Designing a nanobody against bacterial ribosomal protein bS20

The target is the bacterial small ribosomal subunit protein bS20: MARRHKSAMKRMRQEQKRHLRNVSVKSSLKTFAKHVERFVDQKDVSHAETMLRKAMSAFDKAAGKGIIHPNKAARKKAALSRKVHALQRGA

The starting nanobody, numbered sequentially along its chain, is: QVQLQESGGGLVQPGGSLRLSCIASGRTISLDAVGWFRQVPGKERTFVSGIRWRSGNTYYVNSVKGRFTISRDRAKNTVYLQMNSLKPEDTAVYYCAALDKVTDELYWGQGTQVTVSS

The predicted pose of the binder on its target:
Amino acid sequence: MARRHKSAMKRMRQEQKRHLRNVSVKSSLKTFAKHVERFVDQKDVSHAETMLRKAMSAFDKAAGKGIIHPNKAARKKAALSRKVHALQRGA
Amino acid sequence: QVQLQESGGGLVQPGGSLRLSCIASGRTISLDAVGWFRQVPGKERTFVSGIRWRSGNTYYVNSVKGRFTISRDRAKNTVYLQMNSLKPEDTAVYYCAALDKVTDELYWGQGTQVTVSS
């Protein structure tokens, strides 16, 4: 009984920490997205493509860990990909 | 090694506003994320909103989006929660929490009561 109570307290503390850690991960996703958009605005195809791959990987990892909803990750990846593809076609 | 002190709670009518403050002191150099949780008697603390200390990027649970705004003032080591359009279901003790990135330690304030009377 005492060990079961300690397990519940550990789960609550870990869940509380996880919420704040997820704030940090979500912040990095915003940074990746901003970098992609900045390189697109600069017409820098090479850096935009490289940053897009990094951003897509980061979104996939975050969705796989349950930090963001898979639908949100899919929407963000699609939006960034469209911007880079438009740049590649001479937008 | 980090101390958090909340203030700004009180009694307010539905539709009203309150602004909570959380002052951080002590060894605050490695704070990573700071946030607000709330607790109704008999239930676990639940996440409300968080802010990444360095970037200022903000996050909210769906039930408070558009009504609550988290912000911070790095010079004053203070985090704020502006609560607008308050509802009876927002009634809770609100806690400030901070995560130290280096030590992975979670620090809590003492809580401040928010009561929205219907």

Every structure and every outcome described here is a computational prediction, not a measurement.

The first round mutates the binder's Tyr59 to Val and Leu106 to Tyr, and predicted binding is greatly reduced. In the starting design, Tyr59 in CDR2 lies against the target's Val23 and Lys26 and hydrogen-bonds to the backbone of Ser27, while Leu106 in CDR3 rests on target Gln16 and Lys17. Valine has neither tyrosine's reach nor its hydroxyl, and a ring at 106 needs more room than leucine. The variant has no reliable docking position, and either mutation could be responsible. The starting design remains the template, the best design so far, on which each round builds.

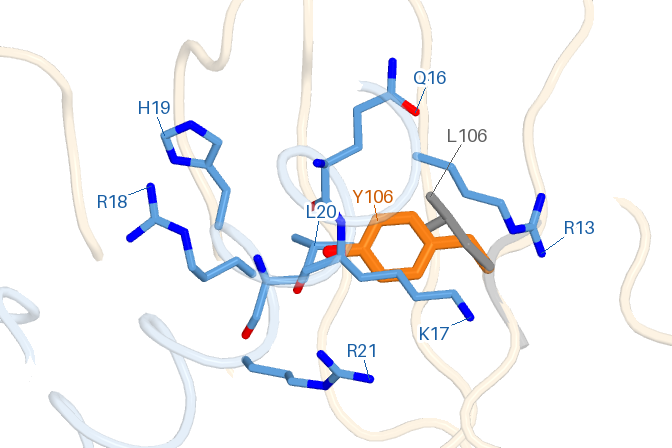
Leu106 to Tyr, overlaid on the template's pose near target Gln16 and Lys17, with the old side chain gray, the new one orange and target residues blue. Dashes in these pictures mark polar contacts in a single prediction; the text goes by what most predictions agree on, which may be fewer bonds.

Round two changes Arg52 to Leu in CDR2, giving a much poorer predicted binder. The arginine lies along the target's Ser24 and Ser27, whereas with leucine no convincing complex emerges. A branched, nonpolar side chain may sit badly against these small polar residues.

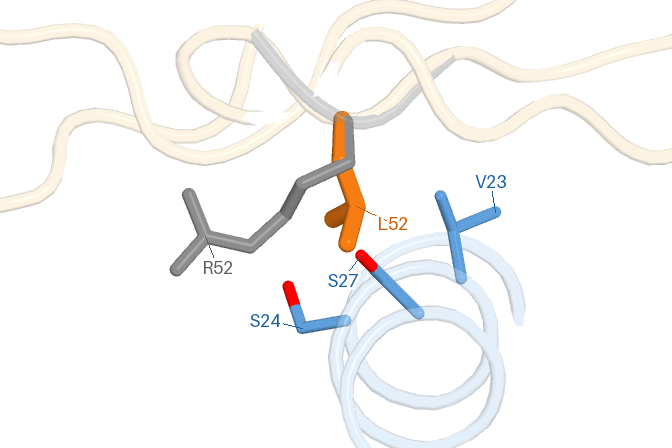
Arg52 to Leu, overlaid on the template's pose beside target Val23, Ser24 and Ser27.

With Leu106 to Lys in round three, predicted binding falls sharply. Leucine offers a nonpolar surface to the target's Gln16 and Lys17, and the variant's placement is too uncertain to read contacts from. Lysine brings positive charge to a stretch of helix already carrying Arg13, Lys17 and Arg18, so repulsion is a plausible cause.

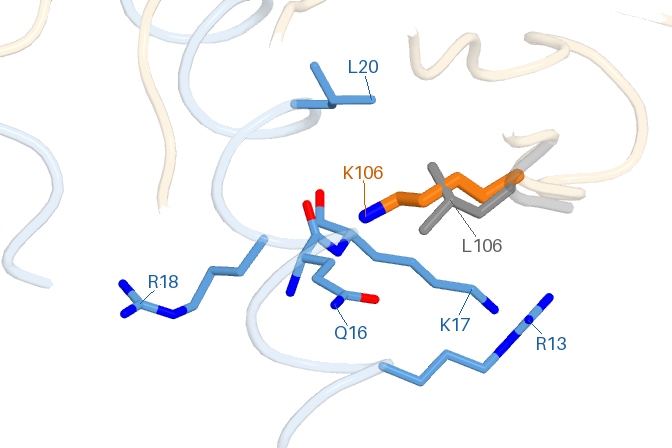
Leu106 to Lys, overlaid on the template's pose near target Arg13, Gln16, Lys17 and Arg18.

Round four mutates Arg52 to Ala, and the result is a better predicted binder. Alanine gives up the arginine's contact with target Ser24 and only grazes Val23 and Ser27, while the binder's Leu99 gains contact with target Lys17. Removing a large cation may let the nanobody settle against this basic helix. Charge cannot be the whole story, since leucine also removes it, so small size probably matters too. This variant becomes the template.

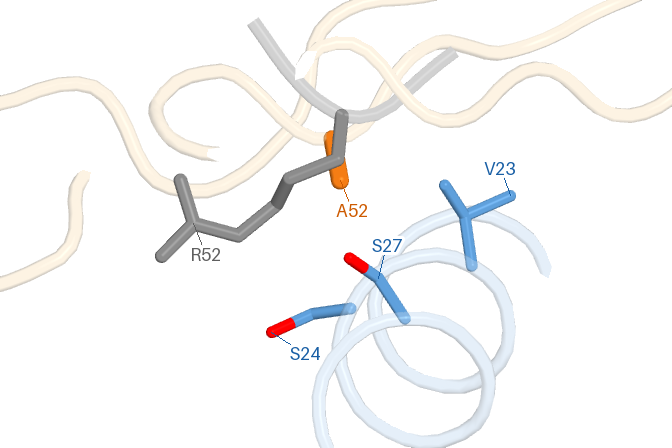
Arg52 to Ala, with target Val23, Ser24 and Ser27.

Round five combines Leu99 to Glu, Asp104 to Ser and Leu106 to Ile, all in CDR3, and predicted binding is greatly reduced. Leu99 covers the target's Lys17, Leu20 and Arg21, but glutamate makes only glancing contact. Asp104 forms a salt bridge with target Arg21 and a backbone hydrogen bond to Lys17, and serine keeps neither. Ile106 still meets Lys17 but trades Gln16 for Leu20. The loop loses nonpolar contact and charge pairing together, so their costs cannot be separated.

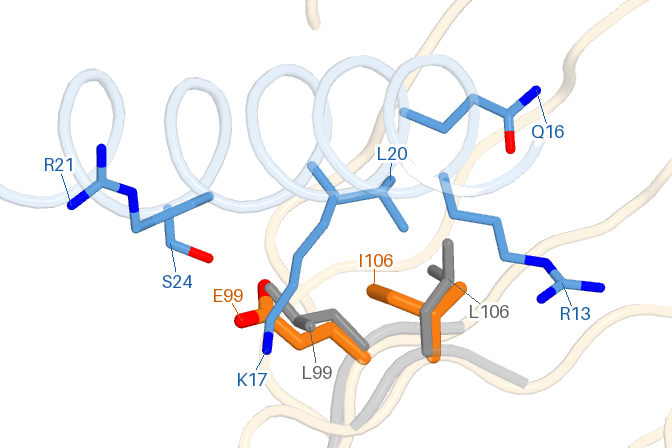
Leu106 to Ile and Leu99 to Glu, with target Gln16, Lys17, Leu20 and Arg21.

In round six, Gly50 to Arg, Tyr59 to Leu and Leu99 to Ala make a far poorer predicted binder, with no dependable bound arrangement. Gly50 in CDR2 lies just within reach of the target's Val23, where arginine may not fit. The other mutations remove the hydrogen-bonding ring at 59 and most of the side chain that covers target Leu20. Any of them could unsettle the complex.

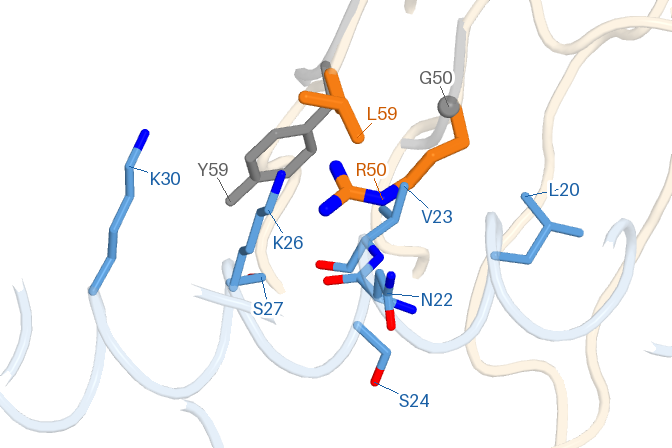
Tyr59 to Leu and Gly50 to Arg, overlaid on the template's pose near target Val23, Lys26 and Ser27.

Round seven introduces Gly35 to Tyr, Gly50 to Phe and Ile51 to Met. Predicted binding drops steeply, and the model cannot place the nanobody with confidence. In the template, Gly35 in CDR1 skims the target's Leu20, and Gly50 and Ile51 skim Val23. Light contact need not mean spare room: the glycines may leave the hollow that these target side chains occupy, although neither is tested alone.

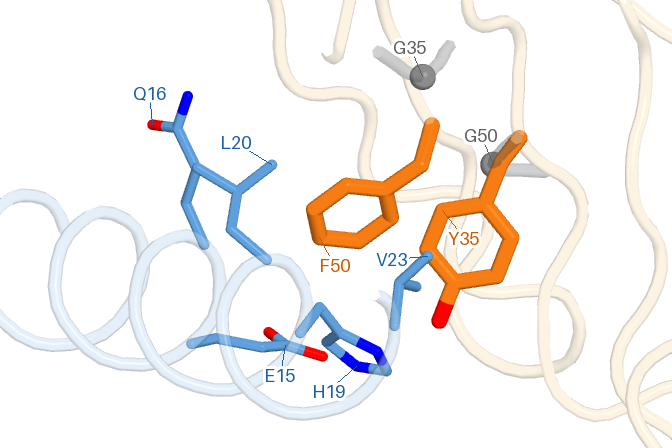
Gly35 to Tyr and Gly50 to Phe, with target His19, Leu20 and Val23.

Ile51 to Tyr, in round eight, leaves predicted binding about the same. Both residues make only marginal contact with target Val23, which suggests that this side chain contributes little to the interface. The binder's Leu106 loses its contact with target Gln16 at no evident cost. The template keeps Ile51.

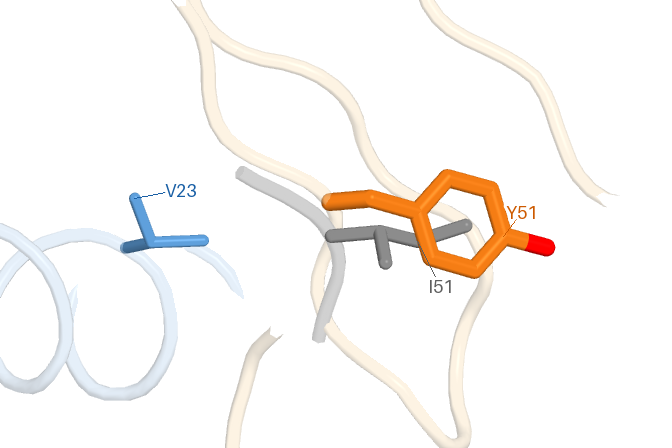
Ile51 to Tyr, with target Val23.

Round nine mutates Leu99 to Ile and yields a poorer predicted binder. Both isomers meet the target's Lys17, Leu20 and Arg21, so the contacts do not explain the loss. Isoleucine branches closer to the backbone, which might alter the fit or the shape of CDR3.

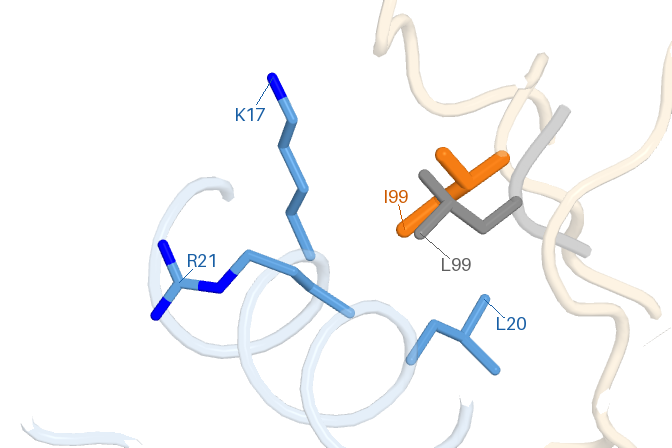
Leu99 to Ile, with target Lys17, Leu20 and Arg21.

Round ten pairs Tyr59 to Asp with Leu106 to Gln, and predicted binding is reduced. Aspartate hardly reaches the target's Val23 and Lys26, and the hydrogen bond to the Ser27 backbone disappears. Gln106 keeps contact with target Lys17 and exchanges Gln16 for Leu20. Losing the ring is the more visible change, but the polar residue at 106 may share the blame.

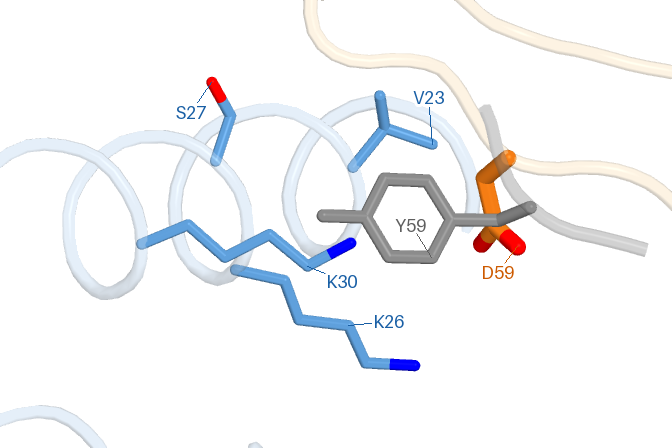
Tyr59 to Asp, with target Val23, Lys26, Ser27 and Lys30.

In round eleven, the mutations are Asp32 to Leu, Ala52 to Asp and Ser55 to Thr, and predicted binding is improved. In CDR1, Leu32 exchanges the aspartate's hydrogen bond to target Ser24 for packing against Arg21 and Ser24. Asp52 hydrogen-bonds to target Ser27, which alanine only brushes, and its charge should suit a basic helix. Thr55 preserves the serine's hydrogen bond to Ser27, and the binder's Tyr59 now reaches target Lys30. No mutation can be credited alone, and all three enter the template.

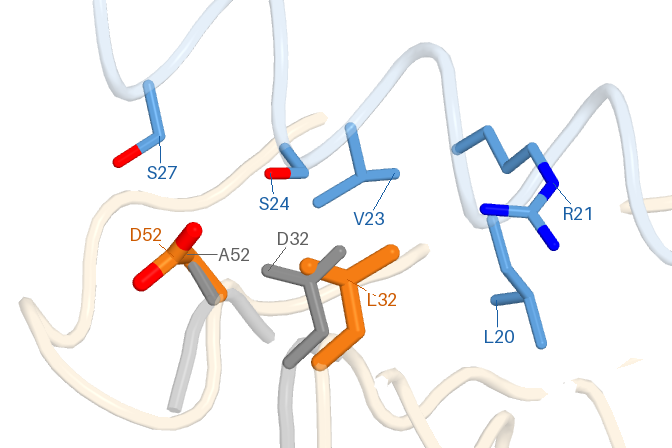
Asp32 to Leu and Ala52 to Asp, with target Arg21, Ser24 and Ser27.

Round twelve changes Lys101 to Arg in CDR3, and predicted binding is essentially unchanged. Neither side chain makes lasting contact with the target, and the charge is the same, so little effect is to be expected. Lys101 stays.

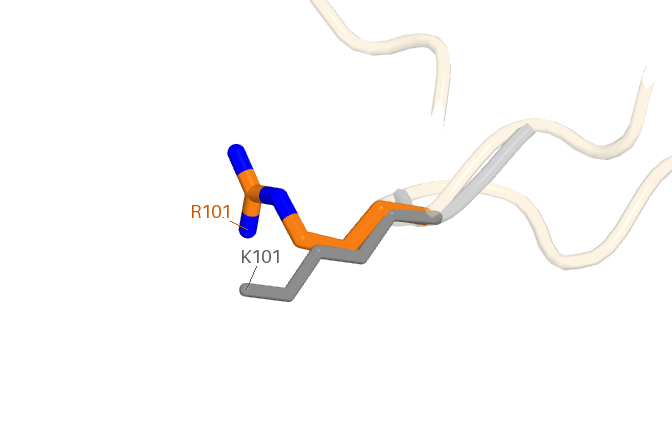
Lys101 to Arg, with no target residue close enough to be drawn.

Tyr59 to His, in round thirteen, gives a predicted binder on a par with the template. Tyrosine here spans the target's Val23, Lys26, Ser27 and Lys30 and hydrogen-bonds to the backbone of Lys26 and Ser27. The shorter histidine still covers Val23 and Lys26 and bonds to the Val23 backbone instead. A ring able to hydrogen-bond seems sufficient, a combination that valine, leucine and aspartate all lack. The template retains Tyr59.

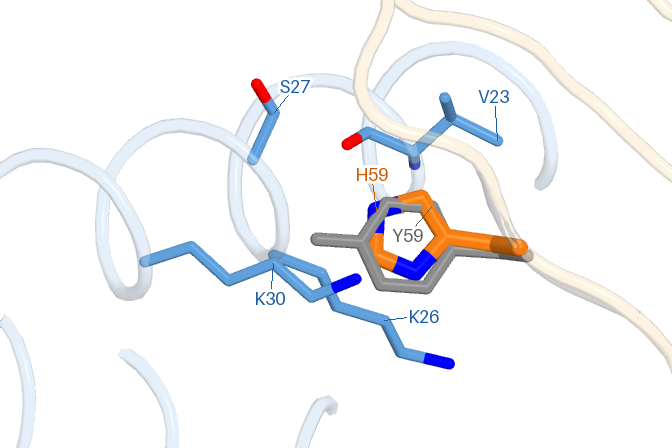
Tyr59 to His, with target Val23, Lys26, Ser27 and Lys30.

Round fourteen makes Leu32 to Tyr and Asn57 to Thr, producing a poorer predicted binder. Tyr32 touches target Ser24 and forms a backbone hydrogen bond with it, but loses leucine's contact with Arg21. In CDR2, Thr57 still lies against target Ser27 and Lys30 and hydrogen-bonds to Ser27, though it lacks asparagine's bond to that residue's backbone. The binder's Tyr59 also slips off Lys30. Which loss matters is unresolved.

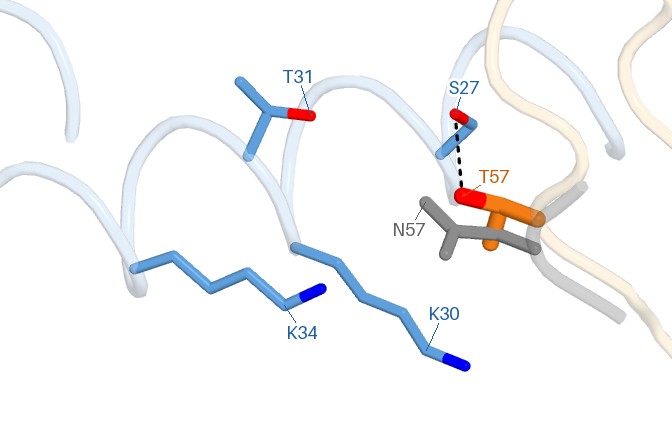
Asn57 to Thr, with target Ser27, Lys30, Thr31 and Lys34.

In round fifteen, Asn57 to Gln makes no appreciable difference to predicted binding. The longer amide still touches target Ser27 but gives up the hydrogen bonds to it and the contact with Lys30. These interactions therefore look dispensable, which hints that the previous round's loss owes more to Tyr32. The template is unchanged.

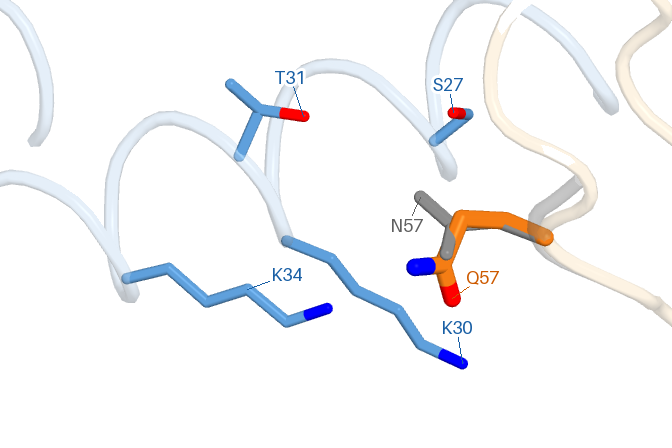
Asn57 to Gln, with target Ser27, Lys30, Thr31 and Lys34.

Round sixteen mutates Asn57 to His and Thr58 to Ala, and this is a better predicted binder. His57 keeps a hydrogen bond to target Ser27 and lies against Ser27 and Lys30, without asparagine's bond to the backbone. Thr58 only grazes Lys30, alanine makes no persistent contact, and the binder's Tyr59 loses Lys30 too. The contacts do not account for the gain, which might come from the ring's fit or from the loop's conformation. Both mutations are carried forward.

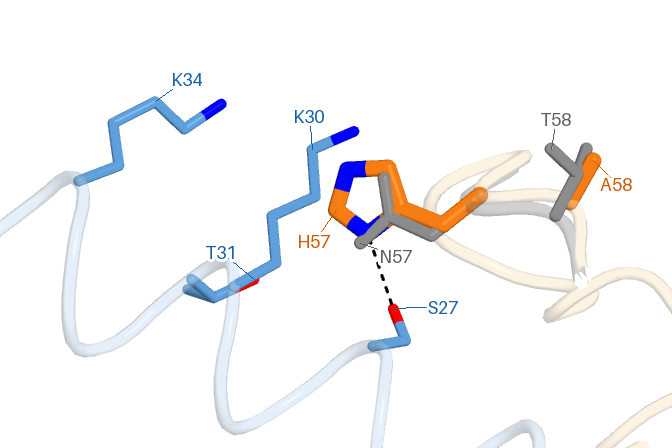
Asn57 to His and Thr58 to Ala, with target Ser27 and Lys30.

With Ala33 to His and His57 to Glu in round seventeen, predicted binding is greatly reduced. Glu57 loses the hydrogen bond to target Ser27 but forms salt bridges with Lys30 and Lys34. In CDR1, Ala33 nestles against target Leu20 and Val23, whereas His33 leaves Val23, touches Leu20 and Arg21, and hydrogen-bonds to Ser24. The binder's Leu99 gains target Arg21, but Leu32 loses Arg21 and Ser24, and Phe37 loses His19. The larger residue at 33 may be displacing the helix, and new salt bridges evidently do not guarantee a better design.

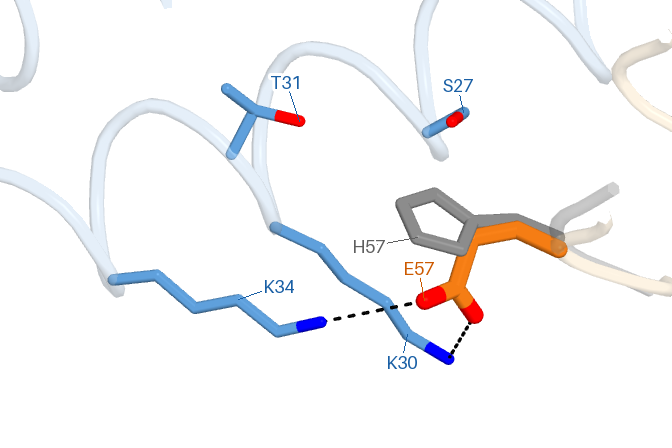
His57 to Glu, with target Ser27, Lys30 and Lys34.

Round eighteen combines Gly50 to Arg with Thr55 to Met, giving a much poorer predicted binder whose position on the target is uncertain. Methionine cannot reproduce the threonine hydroxyl's bond to target Ser27, and arginine again adds bulk and charge beside Val23. Every variant that enlarges Gly50 fares this way, which suggests crowding, although each carries other mutations.

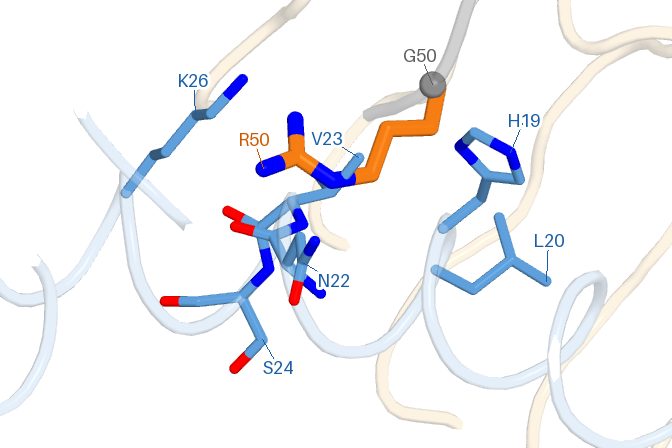
Gly50 to Arg, overlaid on the template's pose near target His19, Leu20, Val23 and Lys26.

Round nineteen changes Asp52 to Lys and His57 to Gly, and predicted binding is reduced by a wide margin. Lys52 touches target Ser24 instead of Ser27, and Gly57 loses histidine's hydrogen bond to Ser27 and its contact with Lys30. Elsewhere in the binder, Thr55 loses its bond to Ser27, Ala33 leaves Val23, and Phe37 leaves His19. A long cation at 52 is a plausible liability, as with the original arginine, but glycine may also loosen the loop.

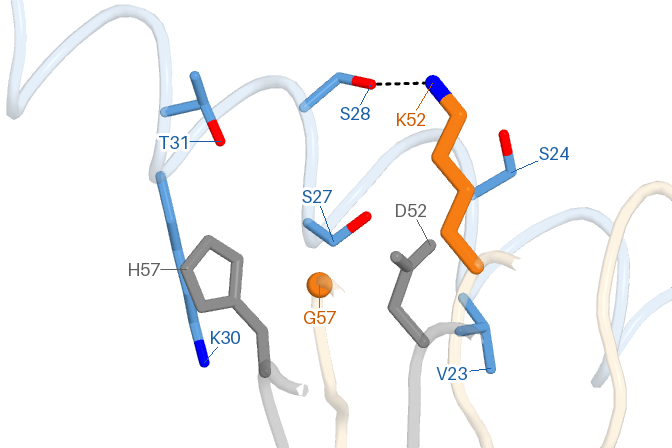
His57 to Gly and Asp52 to Lys, with target Val23, Ser24, Ser27 and Lys30.

The best design overall is the template from round sixteen, a far better predicted binder than the start, with a confidently modelled interface. It carries Asp32 to Leu, Arg52 to Asp, Ser55 to Thr, Asn57 to His and Thr58 to Ala.

Its sequence is: QVQLQESGGGLVQPGGSLRLSCIASGRTISLLAVGWFRQVPGKERTFVSGIDWRTGHAYYVNSVKGRFTISRDRAKNTVYLQMNSLKPEDTAVYYCAALDKVTDELYWGQGTQVTVSS

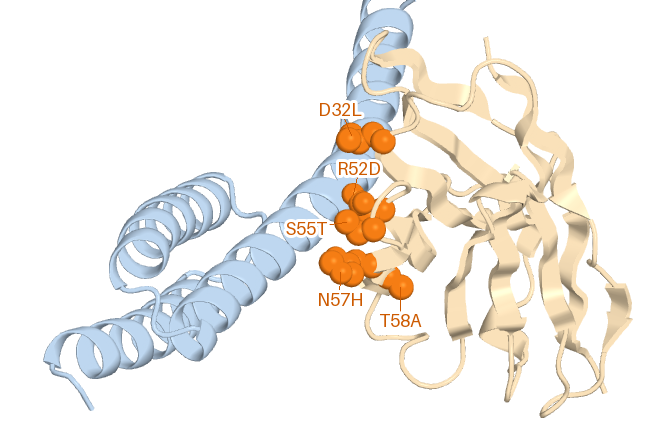
The whole final complex, with the target pale blue, the binder pale orange and side chains that differ from the start as orange spheres.

The predictions favor a binder that lies along the target's basic helix from Met12 to Lys30. Around target Lys17, Leu20 and Arg21, they favor leucine at binder positions 99 and 106, with Asp104 supplying salt bridges and Leu32 resting on Arg21 and Ser24. Framework residues Phe37, Phe47 and Trp108 together cover target Gln16, His19 and Leu20, and Glu44 touches Met12 despite lying near the like-charged Glu15, but none of these is tested.

Around target Ser27, the predictions favor a short side chain at binder position 52 and polar groups at 55 and 57, with Asp, Thr and His the best combination found. Position 59 appears to want a hydrogen-bonding ring, Tyr or His, over target Val23 and Lys26. Binder positions 33, 35 and 50, facing target Leu20 and Val23, seem best kept small, though that evidence comes only from combined mutations.

The clearest things to avoid are lysine at 106, leucine or a long cation at 52, and even isoleucine at 99. On this target, the predictions reward a close fit to the helix and do not reliably reward extra contacts.